A binder for this site on the J domain of the chaperone DnaJ from Orientia tsutsugamushi faces a mixed surface. Aromatic and aliphatic side chains lie among positive and negative charges on the helices, next to a loop bearing histidines and an aspartate. The problem is to cover the nonpolar parts without leaving buried polar groups short of partners.

Target sequence: DYYQVLGVSRTASQEEIKRAYRKLVLKYHPDHNPGDKNAEQKIKNINEAYDILKDEKKRSAYDQLG

Starting nanobody (VHH): EVQLVESGGGLVQAGGFLRLSCELRGSFSSYYNMAWFRQAPGKEREFVAGMNHNTYYAEFVKGRFTISRDNAKSTVYLQMSSLKPEDTAIYFCARILSAFFDDAEDFVAYWGRGTQVTVSS

The predicted pose of the binder on its target:
């Protein structure tokens, strides 16, 4: 669930989604987590979720599959 | 800690060429995204070019600039050609948190101090 990955409500605004994404990428950024394979996986998951939820069209399509 | 050190700016005639360099110093990962921004006097800073596995350019670049990475590891370049007076600005190197460049300035982790490019007519 992409909303769970970003830690936001399914009704979150685009700004809330962006802020959540920024917070998470800062937290798990490889510059601050060198060699941490768990952080690397978190970044991949976070980027996947944001790629879908940041775009209103992709977000709507994702919500319909729900 | 990561430091970004730009160089290569200067005064150049319209139609001329410059290559800007951005050396990344310090501890950094292989999962970094880098970008160039510029700020002309009295204007807001704007995205110029970005690089991850692909390259991305602002619409005003129109093929005149090329972002690249040196095999020396830790240096990103902006090759500028067909320079115009409106390209006059301070050029900043930036390390980007996001994998996406559509709002890149909102995701900058580190800024360089900038290097001045002045294009005379």
């Amino acid at each position: 669930d992409y909303y769970q990955v970003l830690g936001v409500s399914r009704t979150a605004s685009q700004e809330e989604i962006k802020r959540a994404y920024r917070k998470l990428v800062l937290k798990y950024h490889p510059d601050h987590n060198p060699g941490d394979k768990n952080a690397e996986q978190k970044i991949k998951n976070i980027n996947e979720a944001y790629d879908i939820l940041k775009d209103e069209k992709k977000r709507s399509a994702y919500d319909q599959l729900g | 800690e990561v430091q970004l050190v730009e160089s290569g700016g200067g005064l150049v005639q319209a139609g001329g060429f410059l290559r800007l360099s951005c050396e990344l110093r310090g501890s950094f990962s292989s999962y970094y995204n880098m970008a160039w921004f510029r700020q002309a006097p009295g204007k807001e800073r704007e995205f110029v070019a970005g690089m991850n596995h692909n390259t991305y350019y602002a619409e005003f670049v129109k093929g005149r600039f090329t972002i690249s990475r040196d095999n020396a590891k830790s240096t990103v370049y902006l090759q500028m050609s067909s320079l115009k007076p409106e390209d006059t600005a301070i050029y900043f190197c930036a390390r980007i948190l996001s994998a996406f460049f559509d709002d890149a300035e909102d995701f900058v982790a580190y800024w360089g101090r900038g290097t001045q490019v002045t294009v005379s007519s």

All structures and effects here come from calculations on the modelled interface, with no experiment behind them. Residues are numbered sequentially along each chain, not by an antibody scheme. Every change is in the nanobody, and each mutant is built on and compared with the reference, the best design up to that point.

Mutant 1 makes the CDR3 changes L97Y, A99P and D106E. In the starting design, Leu97 lies against the target's Val25, Leu26 and His29, and the Ala99 backbone hydrogen-bonds to its Tyr21. Asp106 forms a salt bridge with target Lys18 and a backbone hydrogen bond to Arg22. The combination is predicted to be helpful and becomes the reference. Tyr97 keeps Leu26 and His29 and reaches the target's Asp31 and His32, hydrogen-bonding to both. Pro99 rests on target Asn47, and Glu106 retains only the Arg22 bond. The tyrosine's added polar contacts plausibly outweigh what is lost, though no change is tested alone.

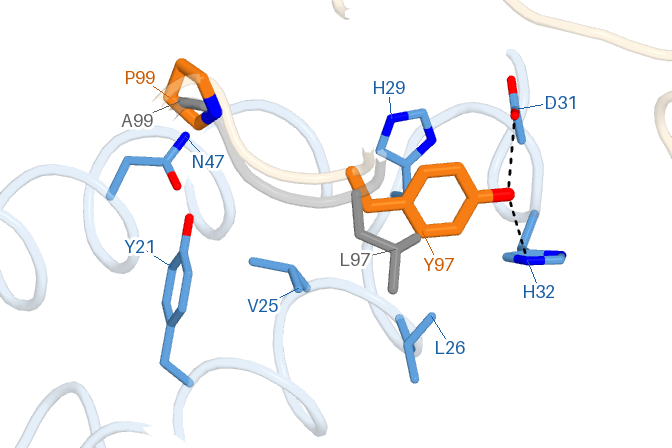
L97Y and A99P beside target Tyr21, Val25, Leu26, His29, Asp31, His32 and Asn47, with old side chains gray, new ones orange and target residues blue. In every panel, a dashed line is a polar contact in that particular model; the description keeps to bonds found in a majority of the models.

Mutant 2 pairs Y31F in CDR1 with F100Y in CDR3. The binder's Tyr31 has no stable contact in the reference, whereas Phe100 sits among the target's Tyr21, Asn47, Tyr50, Asp51 and Lys54. The calculation strongly disfavors the pair. Phe31 also makes no lasting contact, and Tyr100 hydrogen-bonds to the Asn47 backbone but no longer packs against Tyr21. Satisfying the hydroxyl may pull the ring out of its seat, although Y31F could contribute too.

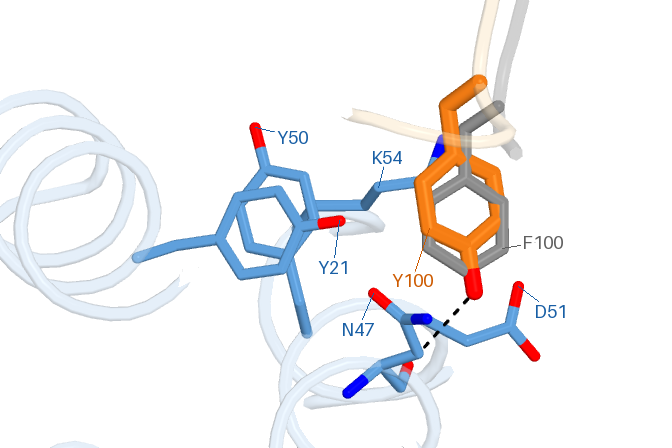
F100Y among target Tyr21, Asn47, Tyr50, Asp51 and Lys54.

Mutant 3 combines S29I, Y97H and F100Q. Ser29 in CDR1 touches target Pro30 and hydrogen-bonds to Asp31, Tyr97 spans the target's Leu26 and neighboring loop, and Phe100 lies against its helices. This set is predicted to be very harmful. No reliable binding pose emerges, so new contacts cannot be assigned. Replacing two large rings with smaller, polar groups probably gives up too much packing.

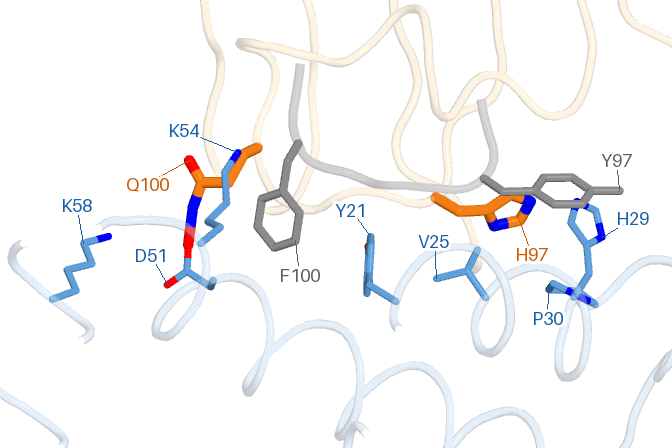
Y97H and F100Q with target Tyr21, Val25, His29, Pro30, Asp51, Lys54 and Lys58.

In mutant 4, F101L and A109G alter CDR3 residues that have no persistent contact with the target. The calculation favors the result, which takes over as the reference. Neither Leu101 nor Gly109 gains a partner, so contacts do not explain the improvement. An effect on the shape of CDR3 is one possibility.

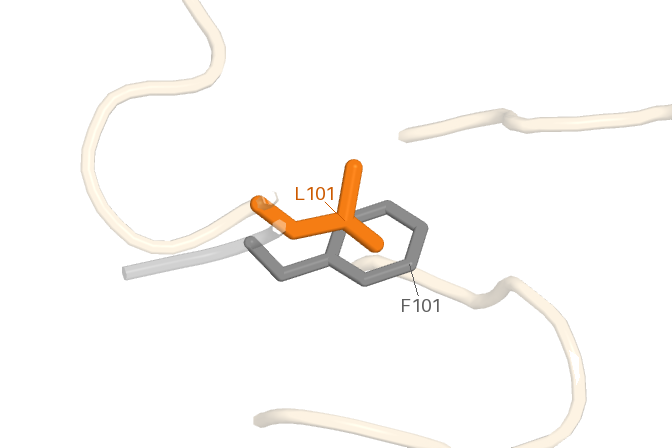
F101L, with no target residue near enough to be drawn.

Mutant 5 carries Y97F, F107R and Y110L, all in CDR3. Tyr97 hydrogen-bonds to target His32, Phe107 covers the target's Lys18, Tyr21, Arg22 and Tyr50, and Tyr110 only grazes its Asp31 and His32. Together the changes are strongly disfavored, and the model cannot place the nanobody with confidence. Phe97 lacks the hydrogen-bonding hydroxyl, and Arg107 would bring a positive charge next to Lys18 and Arg22. Either could account for the loss.

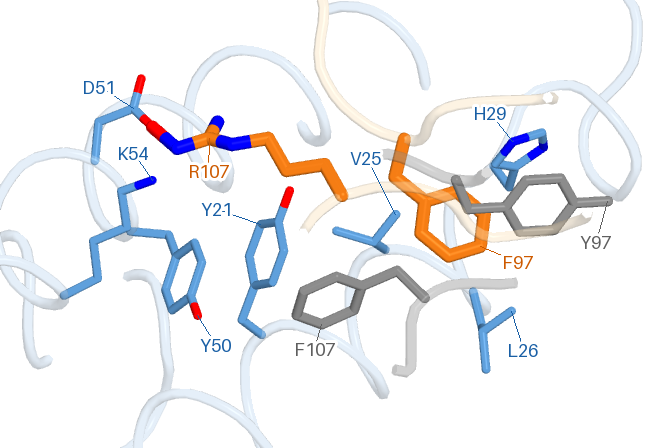
Y97F and F107R with target Tyr21, Val25, Leu26, His29, Tyr50, Asp51 and Lys54.

Mutant 6 spreads its changes across the CDRs: F28M, Y56H and D102E. Phe28 in CDR1 brushes target Asp31, Tyr56 in CDR2 has no steady partner, and Asp102 in CDR3 forms a salt bridge with target Lys54. These changes are predicted to be helpful and are carried forward in a new reference. Glu102 keeps the salt bridge, while Met28 and His56 make no stable contact. Around target Asp31, the binder's Ser29 loses its hydrogen bonds and framework Val2 moves in to pack. The longer glutamate may reach Lys54 more comfortably, but the rearrangement near CDR1 could matter as much.

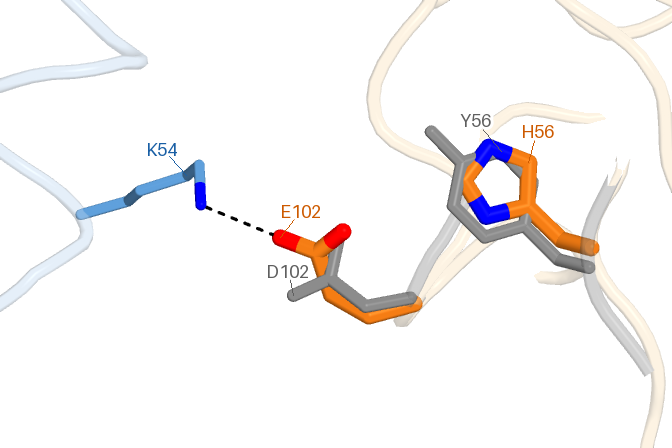
D102E and Y56H, shown with target Lys54.

Mutant 7 introduces S98L, F100E and E102D. Ser98 in CDR3 both touches and hydrogen-bonds to target Tyr21, Phe100 packs beside that same tyrosine, and Glu102 pairs with target Lys54. The prediction is that the trio is very harmful, with no dependable pose. Leucine cannot supply the serine's side-chain hydrogen bond, and Glu100 would put an acid near target Asp51. Asp102 is a less likely cause, since earlier references bridge to Lys54 with it.

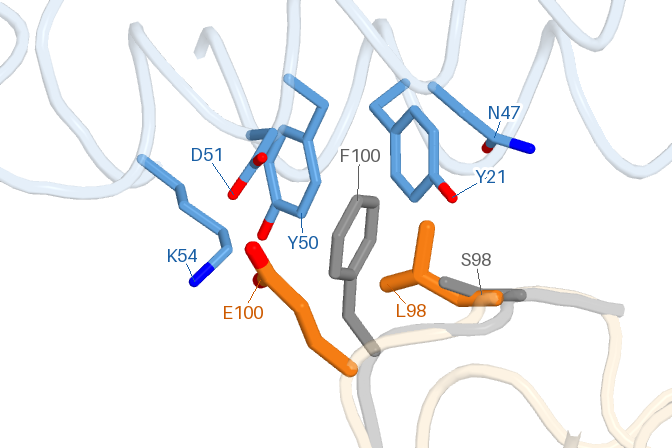
F100E and S98L laid onto the earlier design's pose, with target Tyr21, Asn47, Tyr50, Asp51 and Lys54.

Mutant 8 consists of S29P and R95N. The binder's Ser29 now only skims target Pro30 and Asp31, while Arg95 in CDR3 forms a salt bridge with Asp31. The calculation disfavors this mutant by a wide margin. Pro29 remains peripheral and Asn95 has no steady contact. The binder's Val2 and Tyr97 also let go of Asp31, and new packing of its Tyr32 on target His29 and its Glu106 on Lys18 does not compensate. The arginine's charge seems to hold this group of contacts together.

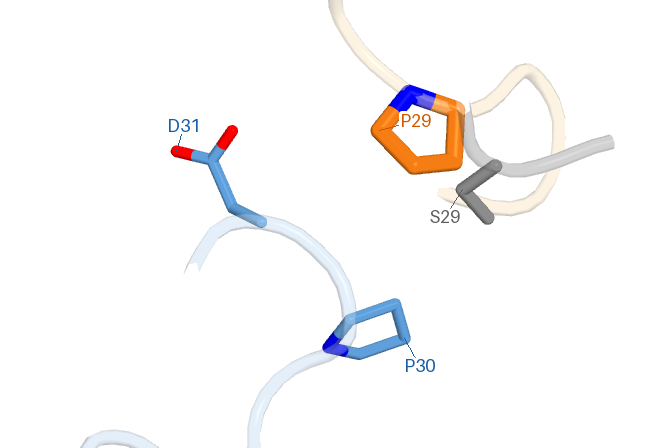
S29P next to target Pro30 and Asp31.

Mutant 9 joins S27R to S98L. Both serines make hydrogen bonds, Ser27 in CDR1 to target Asp31 and Ser98 to target Tyr21. The pair is predicted to be highly harmful, and the complex has no well-defined arrangement. Arginine could in principle pair with Asp31, but either replacement may be too bulky for a space that suits serine.

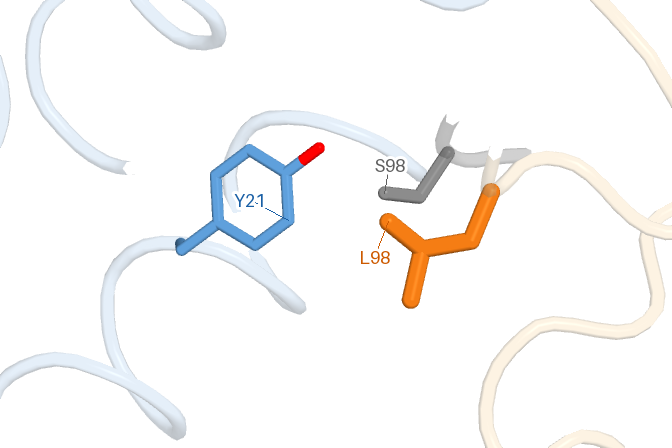
S98L beside target Tyr21.

Mutant 10, with S98Y and E102Y, puts tyrosines in place of the serine bonded to target Tyr21 and the glutamate paired with target Lys54. It is heavily disfavored by the calculation, which finds no convincing pose. A ring at position 98 probably crowds Tyr21, and a neutral residue at 102 cannot form the salt bridge.

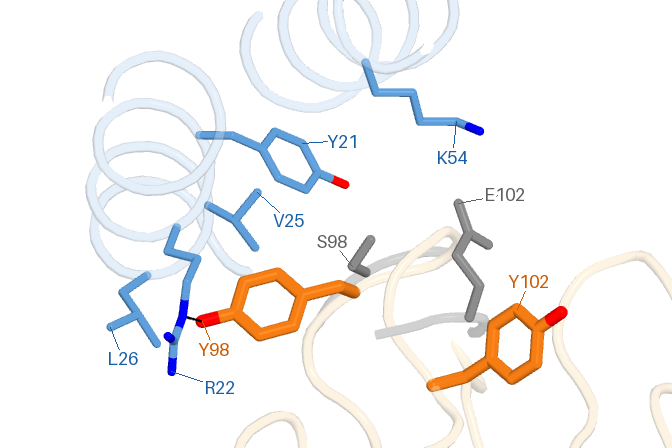
S98Y and E102Y with target Tyr21, Arg22, Val25, Leu26 and Lys54.

Mutant 11 brings together S29G, I96Y and F100W. The binder's Ser29 and Ile96 make only glancing contact with the target loop, while Phe100 is packed against Tyr21, Asn47, Tyr50, Asp51 and Lys54 on the helices. The changes are predicted to be very harmful. Trp100 touches the same residues as the phenylalanine, but neighboring Ser98 loses its hydrogen bond to Tyr21, and neither Gly29 nor Tyr96 holds a contact. The larger ring may displace CDR3, though the accompanying changes leave that uncertain.

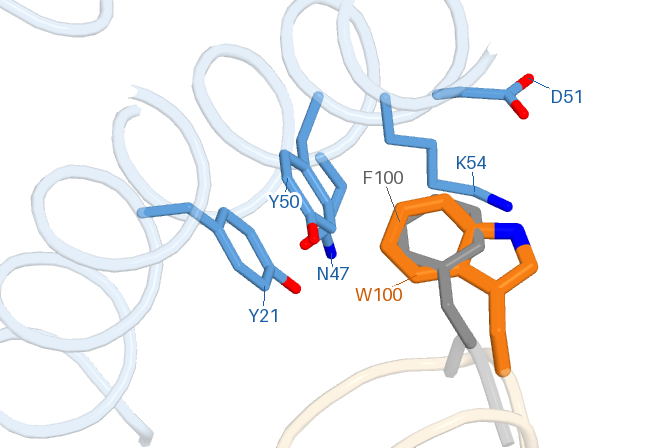
F100W among target Tyr21, Asn47, Tyr50, Asp51 and Lys54.

Mutant 12 has S98G, F107D and Y110S. Ser98 and Phe107 both meet target Tyr21, with Phe107 extending over Lys18, Arg22 and Tyr50, and Tyr110 lies at the edge of the target loop. The calculation strongly disfavors this set and leaves the pose unresolved. Asp107 would complement the nearby positive charges, but it likely cannot replace a ring's packing. Gly98 also removes the hydroxyl available to Tyr21.

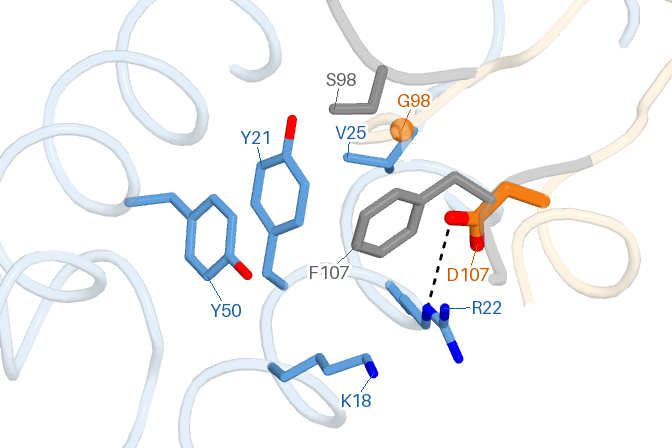
F107D and S98G with target Lys18, Tyr21, Arg22, Val25 and Tyr50.

In mutant 13, D103Q and F107E replace the CDR3 aspartate that forms a salt bridge with target Lys18 and the ring that packs on that lysine. A very harmful effect is predicted, with no trustworthy pose. Moving the negative charge to position 107 sacrifices both the existing ion pair and the aromatic surface. Since arginine, aspartate and glutamate at 107 all appear in disfavored mutants, this position may need packing more than a charge of either sign.

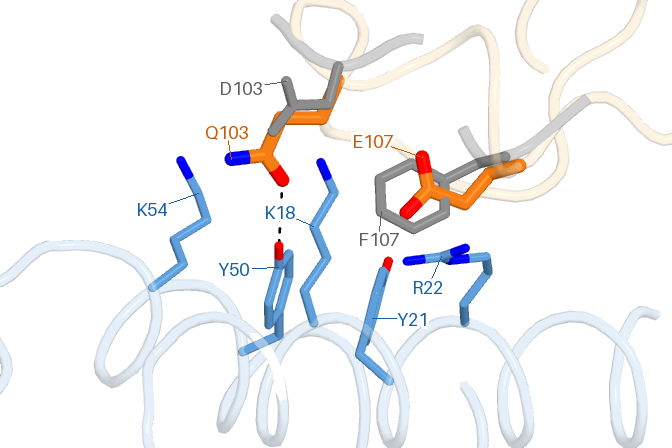
F107E and D103Q with target Lys18, Tyr21, Arg22, Tyr50 and Lys54.

Mutant 14 combines Y97L, a return to the starting residue, with D103G. Tyr97 in the reference touches the target's Val25, Leu26 and His29 and hydrogen-bonds to its Asp31 and His32, while Asp103 pairs with target Lys18. This mutant is strongly disfavored. Leu97 reaches only Leu26 and His29, and Gly103 has no stable partner. The binder's Tyr110 picks up a hydrogen bond to His32, but this apparently cannot offset polar losses on both sides of the site.

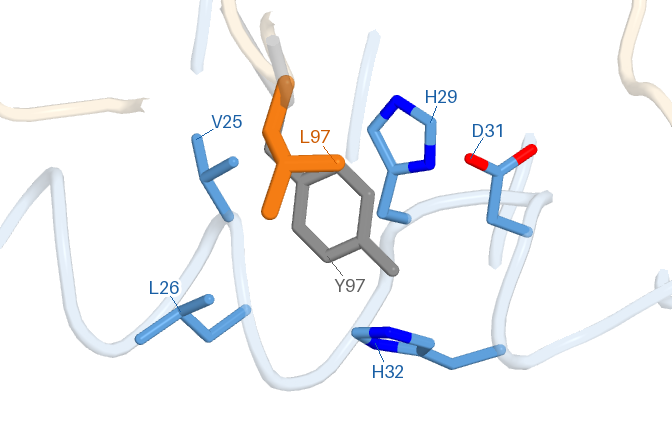
Y97L beside target Val25, Leu26, His29, Asp31 and His32.

Mutant 15 applies S29Y, R95E and Y97Q around target Asp31, which Ser29 grazes, Arg95 pairs with and Tyr97 hydrogen-bonds to. The set is predicted to be very harmful. Tyr29 packs on target Pro30, and Gln97 keeps a hydrogen bond to Asp31 but loses Val25 and His32. Glu95 sits close to Asp31, turning attraction into likely repulsion. Together with mutant 8, this suggests that position 95 needs its positive charge.

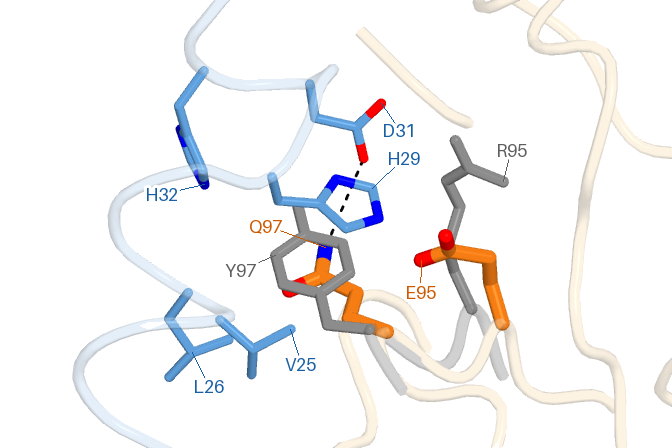
Y97Q and R95E with target Val25, Leu26, His29, Asp31 and His32.

Mutant 16 makes Y97R, P99Y and F100D. Tyr97 lies along the target loop, Pro99 rests on target Asn47, and Phe100 packs between the target's Tyr21 and Lys54. The calculation disfavors these changes sharply and settles on no reliable pose. Both rings give way to charges, with Asp100 expected near target Asp51, and losing the proline may also loosen CDR3.

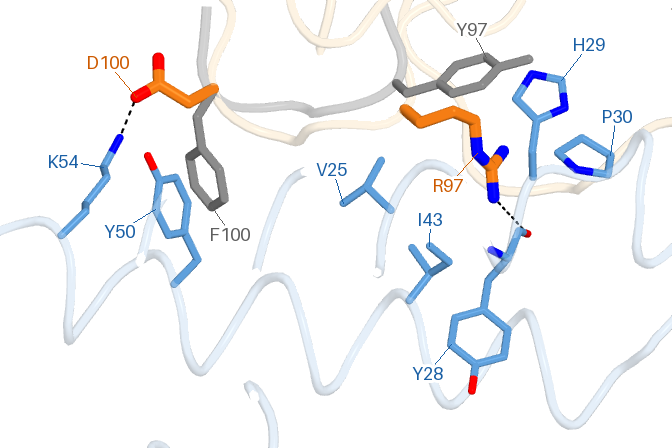
Y97R and F100D with target Val25, Tyr28, His29, Pro30, Ile43, Tyr50 and Lys54.

The best design overall is mutant 6, which carries F28M, Y56H, L97Y, A99P, F101L, D102E, D106E and A109G. The calculation strongly favors it over the starting nanobody and models its interface with confidence.

Final sequence: EVQLVESGGGLVQAGGFLRLSCELRGSMSSYYNMAWFRQAPGKEREFVAGMNHNTHYAEFVKGRFTISRDNAKSTVYLQMSSLKPEDTAIYFCARIYSPFLEDAEEFVGYWGRGTQVTVSS

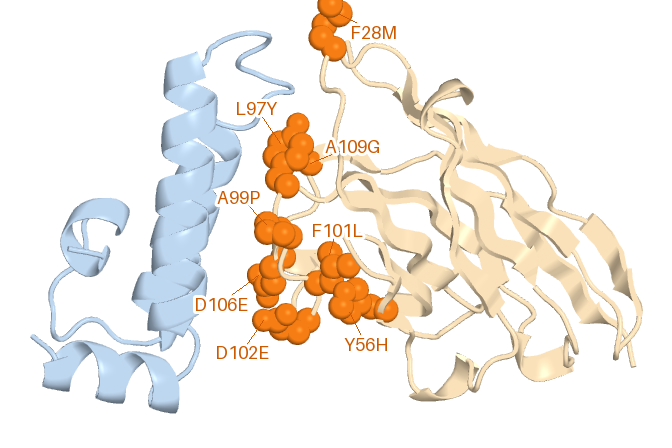
The whole final complex, with the target pale blue, the binder pale orange and side chains that differ from the start as orange spheres.

The predictions favor a binder whose CDR3 sets aromatic rings on the target and surrounds them with matched charges. Phe100 and Phe107 cover the helical face around target Tyr21 and Tyr50, with a small hydrogen-bonding Ser98 against Tyr21 and Pro99 against Asn47. At position 97, tyrosine offers both packing on the target's Val25, Leu26 and His29 and hydrogen bonds to its Asp31 and His32. The preferred charges are Arg95 opposite target Asp31, which the binder's Ser27 and Val2 also contact, and acids at 102 and 103 opposite target Lys54 and Lys18.

The calculations argue against charged residues at 97, 100 or 107, a more polar or larger residue at 100, bulk or glycine at 98, and removal or reversal of the salt-bridging charges. Because every mutant combines several changes, these preferences are inferred from recurring patterns and are not established one position at a time.